# Side-chain changes in a nanobody against a molybdopterin synthase sulfur carrier subunit

The target, the molybdopterin synthase sulfur carrier subunit of Leeuwenhoekiella aequorea: MTITLKYFGQLAEVFETSEETRDLENINVTDLIKEISSGYDLDHIPYQIAVNQRIIDCNEQVNLNDGDTLALLPPFAGG

The starting binder, a 124-residue nanobody: QVQLQESGGGLVQAGGSLRLSCAASGRTSSIYIVGWFRQAPGKEREFVAAISLEEGYTYDADSVKGRFAISRDNAKNTVYLQMNSLKPEDTAVYYCAAATPDAMSTRPGEYDYWGQGTQVTVSS

Structure prediction before any mutation:
Amino acid sequence: MTITLKYFGQLAEVFETSEETRDLENINVTDLIKEISSGYDLDHIPYQIAVNQRIIDCNEQVNLNDGDTLALLPPFAGG
Amino acid sequence: QVQLQESGGGLVQAGGSLRLSCAASGRTSSIYIVGWFRQAPGKEREFVAAISLEEGYTYDADSVKGRFAISRDNAKNTVYLQMNSLKPEDTAVYYCAAATPDAMSTRPGEYDYWGQGTQVTVSS
């Protein structure tokens, strides 16, 4: 399946792009975050995650479908 | 400044649906986030949902996730809260609020403008 990834704010600088696509097998958001963060030090960068413009909680299990967009955004209030 | 007017509240049976509207007027170009809060008798005001007006990103509280959906119509300066599968626990006065910082928040203190509220009552 093809997933669009969007990176906002500081995350666009870390990933050196604001958008990319990936072809993936069946995956949930948690596993995709682990895959894309491999090789980057995201432990010290706060962010929120959205699927198709809906911000999800860090422990929320969300399965991805073909054509979905996952976004990494600045955190809530304060930035 | 900015004025917010809620509408669409009322009495509904459990399992039913309502759609709330929040019409904004005044200097609406200065607001970036619109949220819905609710307050039941004897409780503190509780976050329900919020939307960013420019980018359309939404966040829902756990208690309403999957049942409520926030949306916007920027041409009408109006934000909606679609409430489905209503429960007696959803009974409250619902408030629309707007924030000038372009940063999503679940905290009432981060919102600069407030409507007067609309009553939603869900009978069992």

The site combined strand residues of the target (Phe8, Ala50, Ala71, Leu73), its loop around Gln53 to Asp57, and its C-terminal tail, Pro74 to Gly79. The nanobody's CDR2 met the strands and loop, while CDR3 met the tail. Numbering runs sequentially along each chain, not by an antibody scheme.

All structures and effects were computed, and nothing was measured in a laboratory. Each candidate was compared with the parent sequence, the best design up to that point.

## Methionine at 57, leucines at 58 and 59

The first candidate had methionine in place of Tyr57 and leucines in place of Thr58 and Tyr59. Tyr57 had rested against the target's Phe8, Ala50, Gln53, Ala71 and Leu73. Thr58 had made backbone hydrogen bonds with target Gln53 and Ile55, while Tyr59 had touched target Ile55, Asp57 and Phe76 and hydrogen-bonded to the aspartate.

Predicted binding was greatly reduced, and the complex could not be modelled reliably. Losing two aromatic rings probably removed much of CDR2's contact surface.

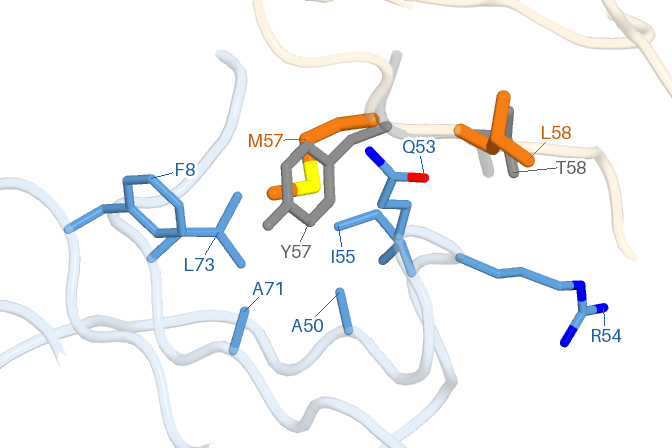
Methionine 57 and leucine 58 near target Phe8, Gln53 and Ile55, with old side chains gray, new ones orange and target residues blue. These views use one predicted model apiece and draw its polar contacts as dashes; the description keeps to bonds found in a majority of the models.

## Glutamine at 56, histidine at 57, phenylalanine at 103

Glutamine in place of Gly56 and histidine in place of Tyr57 came with phenylalanine in place of Ala103. The glycine had grazed target Gln53, the tyrosine had covered the strands, and the alanine had touched target Ala77.

The combination was predicted to be highly deleterious, with no dependable pose. Histidine may be too small and polar for the largely hydrophobic strand patch, though either other change could have contributed.

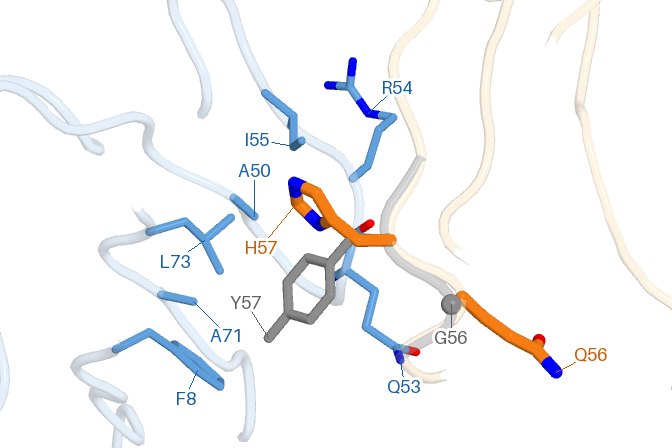
Histidine 57 and glutamine 56, laid onto the parent's pose, near target Phe8, Gln53 and Leu73.

## Leucine at 57

Leucine in place of Tyr57 was the only change at the patch around target Phe8 and Leu73.

The modelled interaction got much weaker, and the nanobody's placement became uncertain. Hydrophobicity alone was apparently insufficient: a short, branched chain probably cannot cover the patch as a flat ring does.

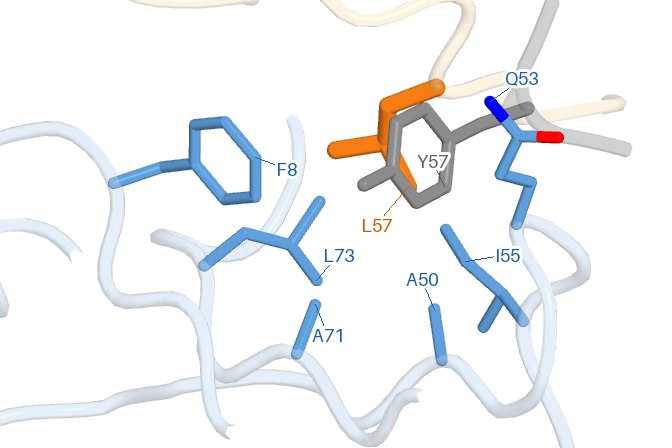
Leucine 57 near target Phe8, Ala50, Ala71 and Leu73.

## Histidine at 55, valine at 104

This candidate carried histidine in place of Glu55 and valine in place of Met104. Glu55 had formed a hydrogen bond involving backbone with target Gln53. Met104 had lain against target Phe76 and bonded backbone to backbone with target Ala77.

Predicted binding was reduced, and no trustworthy pose emerged. Valine may lack methionine's reach, but the two effects could not be separated.

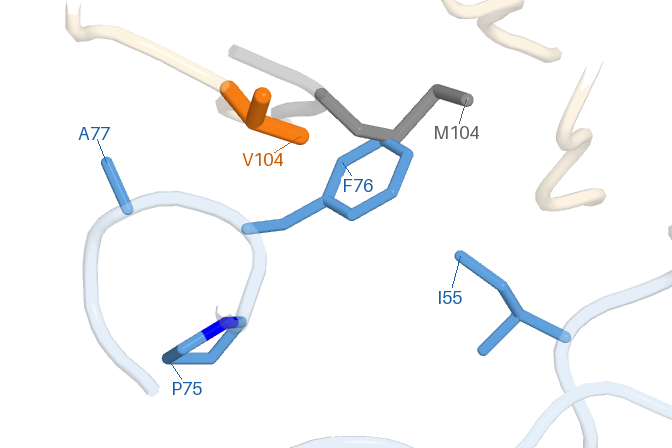
Valine 104 near target Ile55, Phe76 and Ala77.

## Tyrosine at 104

Tyrosine in place of Met104 was tried alone, altering the side chain beside target Phe76.

The change was predicted to diminish binding and left the pose unresolved. A rigid ring may fit this spot less well than flexible methionine.

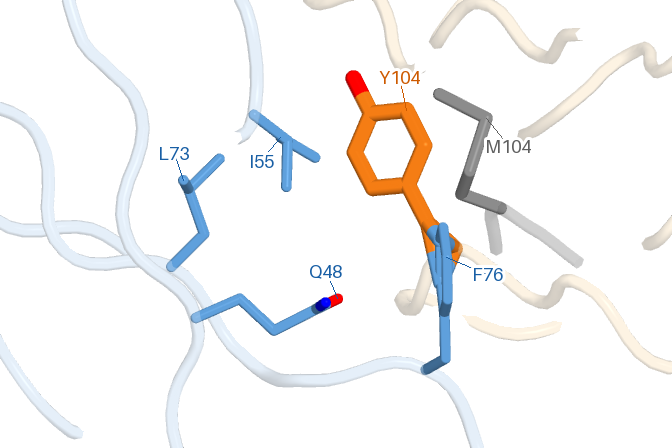
Tyrosine 104 near target Ile55, Leu73 and Phe76.

## Threonine at 52, arginine at 99

Threonine in place of Ser52 in CDR2 accompanied arginine in place of Ala99 in CDR3. Neither original residue had touched the target consistently.

Predicted binding was greatly improved, and this candidate became the parent sequence. Thr52 still made no regular contact, and Arg99 only brushed target Ala77, so contacts did not explain the gain. Either change might have supported the shape of the loops.

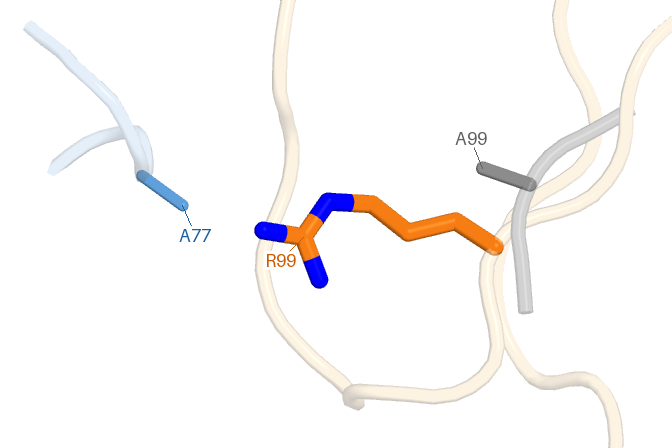
Arginine 99 near target Ala77.

## Tyrosine at 99

Tyrosine in place of Arg99 exchanged the residue that had brushed target Ala77.

This was predicted to be severely damaging, and the complex lost its well-defined arrangement. The position evidently mattered despite its slight contact, perhaps because arginine supported CDR3 or because a bulky ring disturbed it.

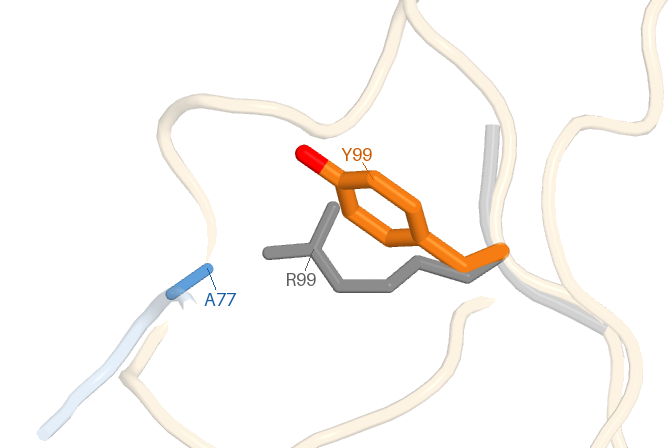
Tyrosine 99, laid onto the parent's pose, near target Ala77.

## Leucine at 103

The next change was leucine in place of Ala103, which in this parent only grazed target Ala77.

It was predicted to boost binding and was carried forward. Leu103 settled against both Pro74 and Ala77 of the target, suggesting that the longer nonpolar chain covered tail surface that alanine had left open.

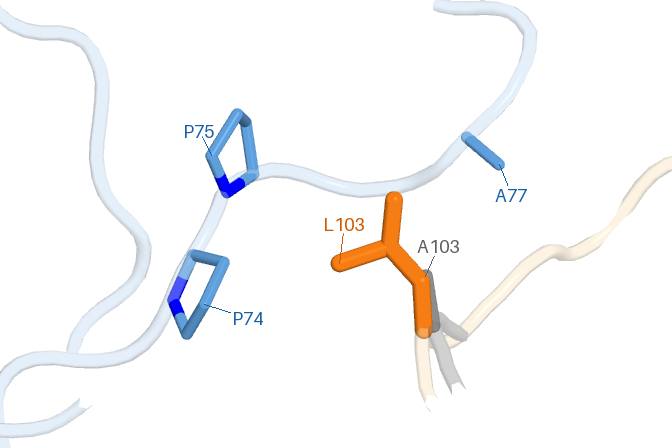
Leucine 103 near target Pro74, Pro75 and Ala77.

## Glycine at 32, leucine at 100, glutamate at 109

Glycine in place of Tyr32 in CDR1 joined leucine in place of Thr100 and glutamate in place of Gly109 in CDR3. None of the old residues had made lasting target contact.

The modelled interaction got weaker. The new residues also stayed off the target, but the binder's Leu103 gained contact with target Phe76, and its Ser105 lost a hydrogen bond to the backbone of target Ala77. An indirect shift of CDR3 is a possible cause.

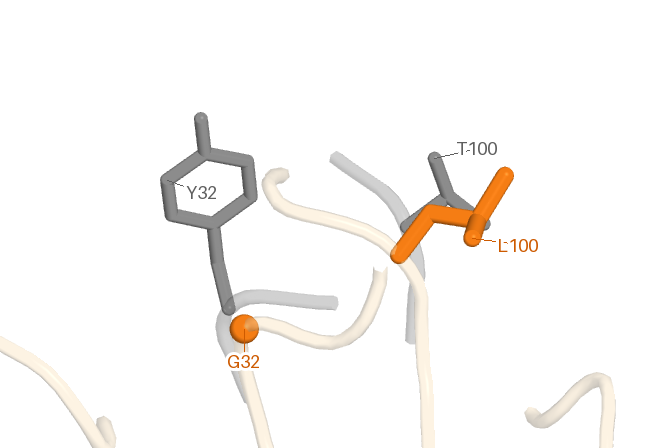
Glycine 32 and leucine 100, with no target residue close enough to be drawn.

## Aspartate at 59, glycine at 107

Aspartate in place of Tyr59 was paired with glycine in place of Arg107. The tyrosine had hydrogen-bonded to target Asp57, and the arginine had lain against target Gly78 and bonded to its backbone.

Predicted binding was sharply reduced, without a credible pose. The new aspartate would probably repel target Asp57, while glycine has no side chain to hold the tail.

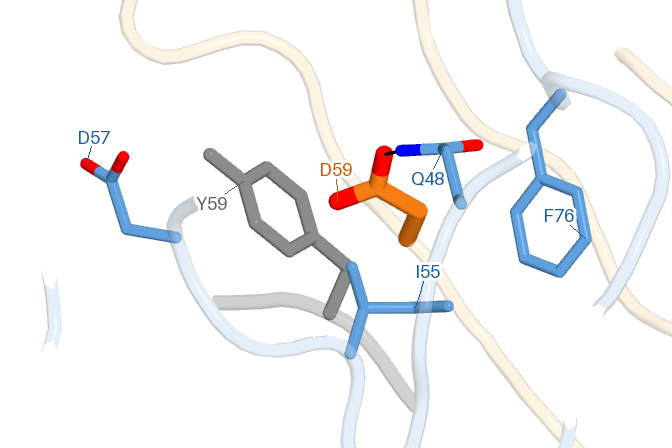
Aspartate 59 near target Ile55, Asp57 and Phe76.

## Leucine at 56, lysine at 105, serine at 110

Here the changes were leucine in place of Gly56, lysine in place of Ser105 and serine in place of Glu110. Gly56 had skimmed target Gln53, Ser105 had bonded to the backbone of target Ala77, and Glu110 had lightly touched target Ala77 and Gly78.

The set was predicted to be strongly deleterious, and no reliable complex was obtained. Crowding at binder position 56 or 105 is plausible but was not isolated.

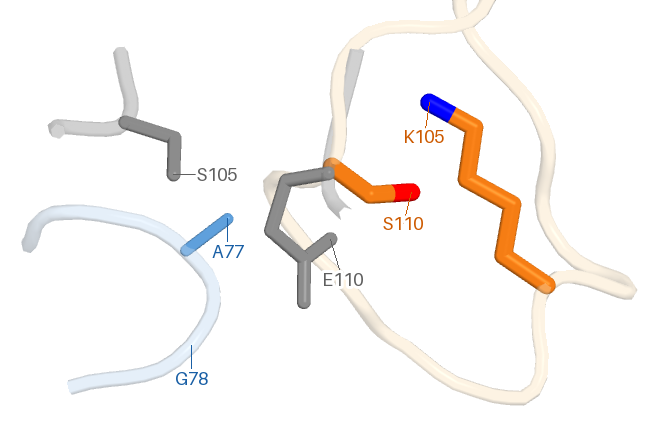
Serine 110 and lysine 105, laid onto the parent's pose, near target Ala77 and Gly78.

## Valine at 59, tyrosine at 104, leucine at 105

Valine in place of Tyr59, tyrosine in place of Met104 and leucine in place of Ser105 altered two contacts with target Phe76 and a hydrogen bond to target Ala77.

The modelled interaction got far weaker, and the pose was uncertain. Tyrosine at 104 had already been unfavorable alone, and neither valine nor leucine can form a side-chain hydrogen bond, which may have compounded the loss.

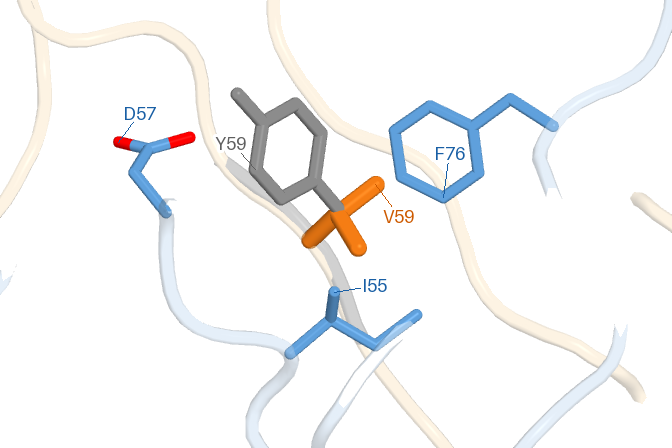
Valine 59, laid onto the parent's pose, near target Ile55, Asp57 and Phe76.

## Phenylalanine at 57

Phenylalanine in place of Tyr57 removed just the hydroxyl from the ring covering the target's strands.

Predicted binding was reduced. Phe57 kept tyrosine's contacts and added target Ile55, but the binder's Glu55 lost contact with target Phe8, and its Ser105 lost the bond to target Ala77. The ring seemed to fit, so the cost may have arisen elsewhere.

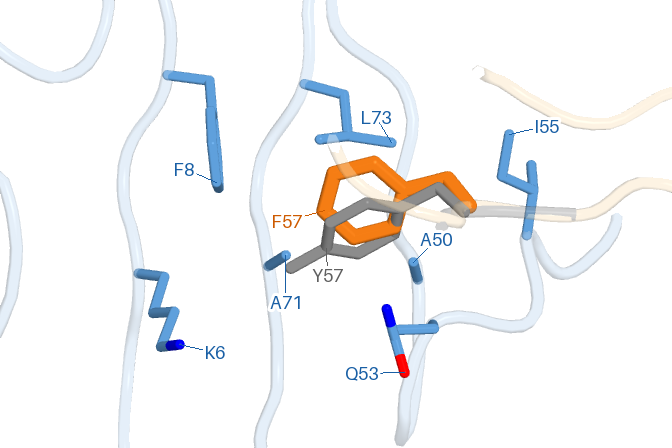
Phenylalanine 57 near target Phe8, Ile55, Ala71 and Leu73.

## Valine at 33, phenylalanine at 57, alanine at 105

Phenylalanine in place of Tyr57 returned, with valine in place of Ile33 and alanine in place of Ser105. Ile33 in CDR1 had made no consistent target contact, Tyr57 had covered the strands, and Ser105 had bonded to target Ala77.

The combination was predicted to be advantageous and became the parent sequence. Phe57 again added target Ile55, Val33 stayed off the target, and Ala105 just grazed target Ala77. The binder's Met104 gained contact with target Ile55, and its Glu110 sat more closely against target Ala77. Its Glu55 no longer rested on target Phe8, nor its Arg107 on target Gly78, although the arginine's hydrogen bond remained.

Since phenylalanine alone had been unfavorable, the gain appeared to require one or both companion changes, perhaps through a small resettling of CDR3.

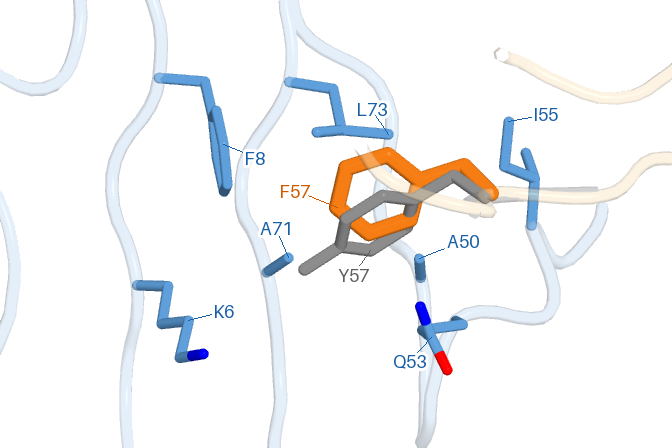
Phenylalanine 57 in the triple variant, near target Phe8, Ile55 and Leu73.

## Proline at 57

Proline in place of Phe57 replaced the ring that spanned target Phe8, Ile55, Leu73 and their neighbours.

It was predicted to diminish binding drastically, leaving no convincing pose. Proline covers little surface and may also distort the backbone beside the binder's Thr58, which pairs with the target's loop.

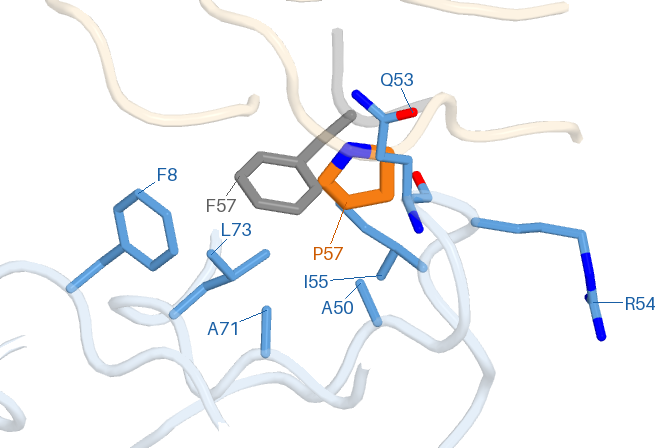
Proline 57, laid onto the parent's pose, near target Phe8, Gln53 and Leu73.

## Tryptophan at 57, tyrosine at 107

This candidate had tryptophan in place of Phe57, on the strand patch, and tyrosine in place of Arg107, which had bonded to target Gly78.

Predicted binding was greatly reduced. Trp57 touched target Phe8, Gln53, Ile55 and Leu73 but missed Ala50 and Ala71, perhaps being too large to sit as deeply. Tyr107 lay against target Gly79 without the hydrogen bond. Either loss could have mattered.

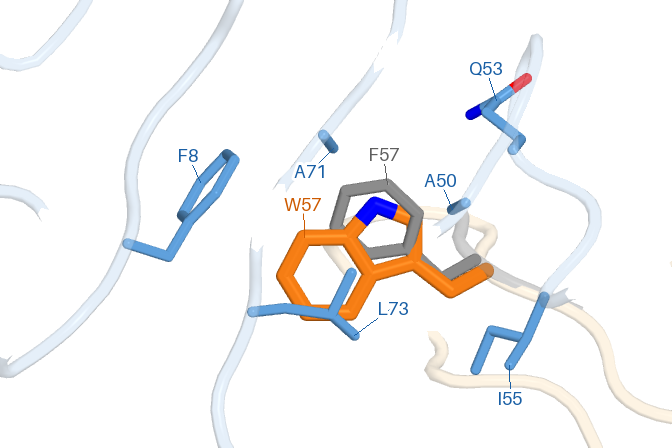
Tryptophan 57 near target Phe8, Ala50, Ala71 and Leu73.

## Threonine at 59, leucine at 104, valine at 106

Threonine in place of Tyr59 came with leucine in place of Met104 and valine in place of Thr106. All three originals had touched target Phe76. Tyr59 and Met104 had also met target Ile55 and bonded to target Asp57 and Ala77, respectively.

The changes were predicted to be very damaging. Leu104 and Val106 kept their predecessors' contacts. Thr59 still touched target Ile55 and Phe76 but lost Asp57, and the binder's Phe57 lost target Ile55. Shortening residue 59 was the likeliest cause, though it was not tested alone.

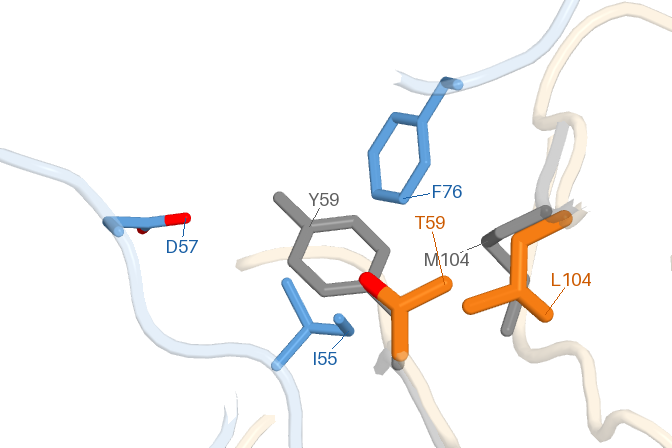
Leucine 104 and threonine 59 near target Ile55, Asp57 and Phe76.

## The resulting design

The best design differed from the start by Val33, Thr52, Phe57, Arg99, Leu103 and Ala105. Its predicted binding was greatly improved, and its interface was modelled with confidence.

Its sequence: QVQLQESGGGLVQAGGSLRLSCAASGRTSSIYVVGWFRQAPGKEREFVAAITLEEGFTYDADSVKGRFAISRDNAKNTVYLQMNSLKPEDTAVYYCAARTPDLMATRPGEYDYWGQGTQVTVSS

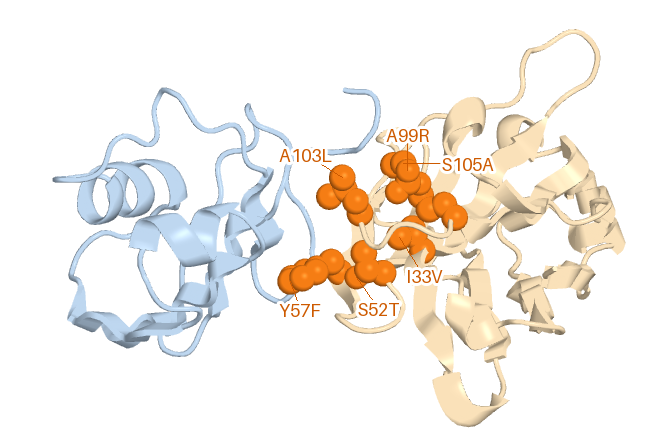
The whole final complex, with the target pale blue, the binder pale orange and side chains that differ from the start as orange spheres.

## What the target wants from a binder

In CDR2, the predictions favored a six-membered aromatic ring at 57 over the target's Phe8, Ala50, Ala71 and Leu73, with phenylalanine preferred only alongside Val33 and Ala105. They retained Thr58's backbone pairing with the target's loop and a tyrosine at 59 that reached target Asp57. That aspartate also formed a salt bridge with framework Lys65.

Along the target's tail, they favored leucine at binder position 103, flexible methionine at 104, a small residue at 105, and Arg107 bonded to target Gly78. Arg99, introduced with Thr52, was worth keeping despite its minimal contact.

They argued against leucine or proline at binder position 57 and tyrosine at 99 or 104. Every candidate that replaced Gly56, Tyr59 or Arg107 also had much weaker predicted binding, although those changes always came with others.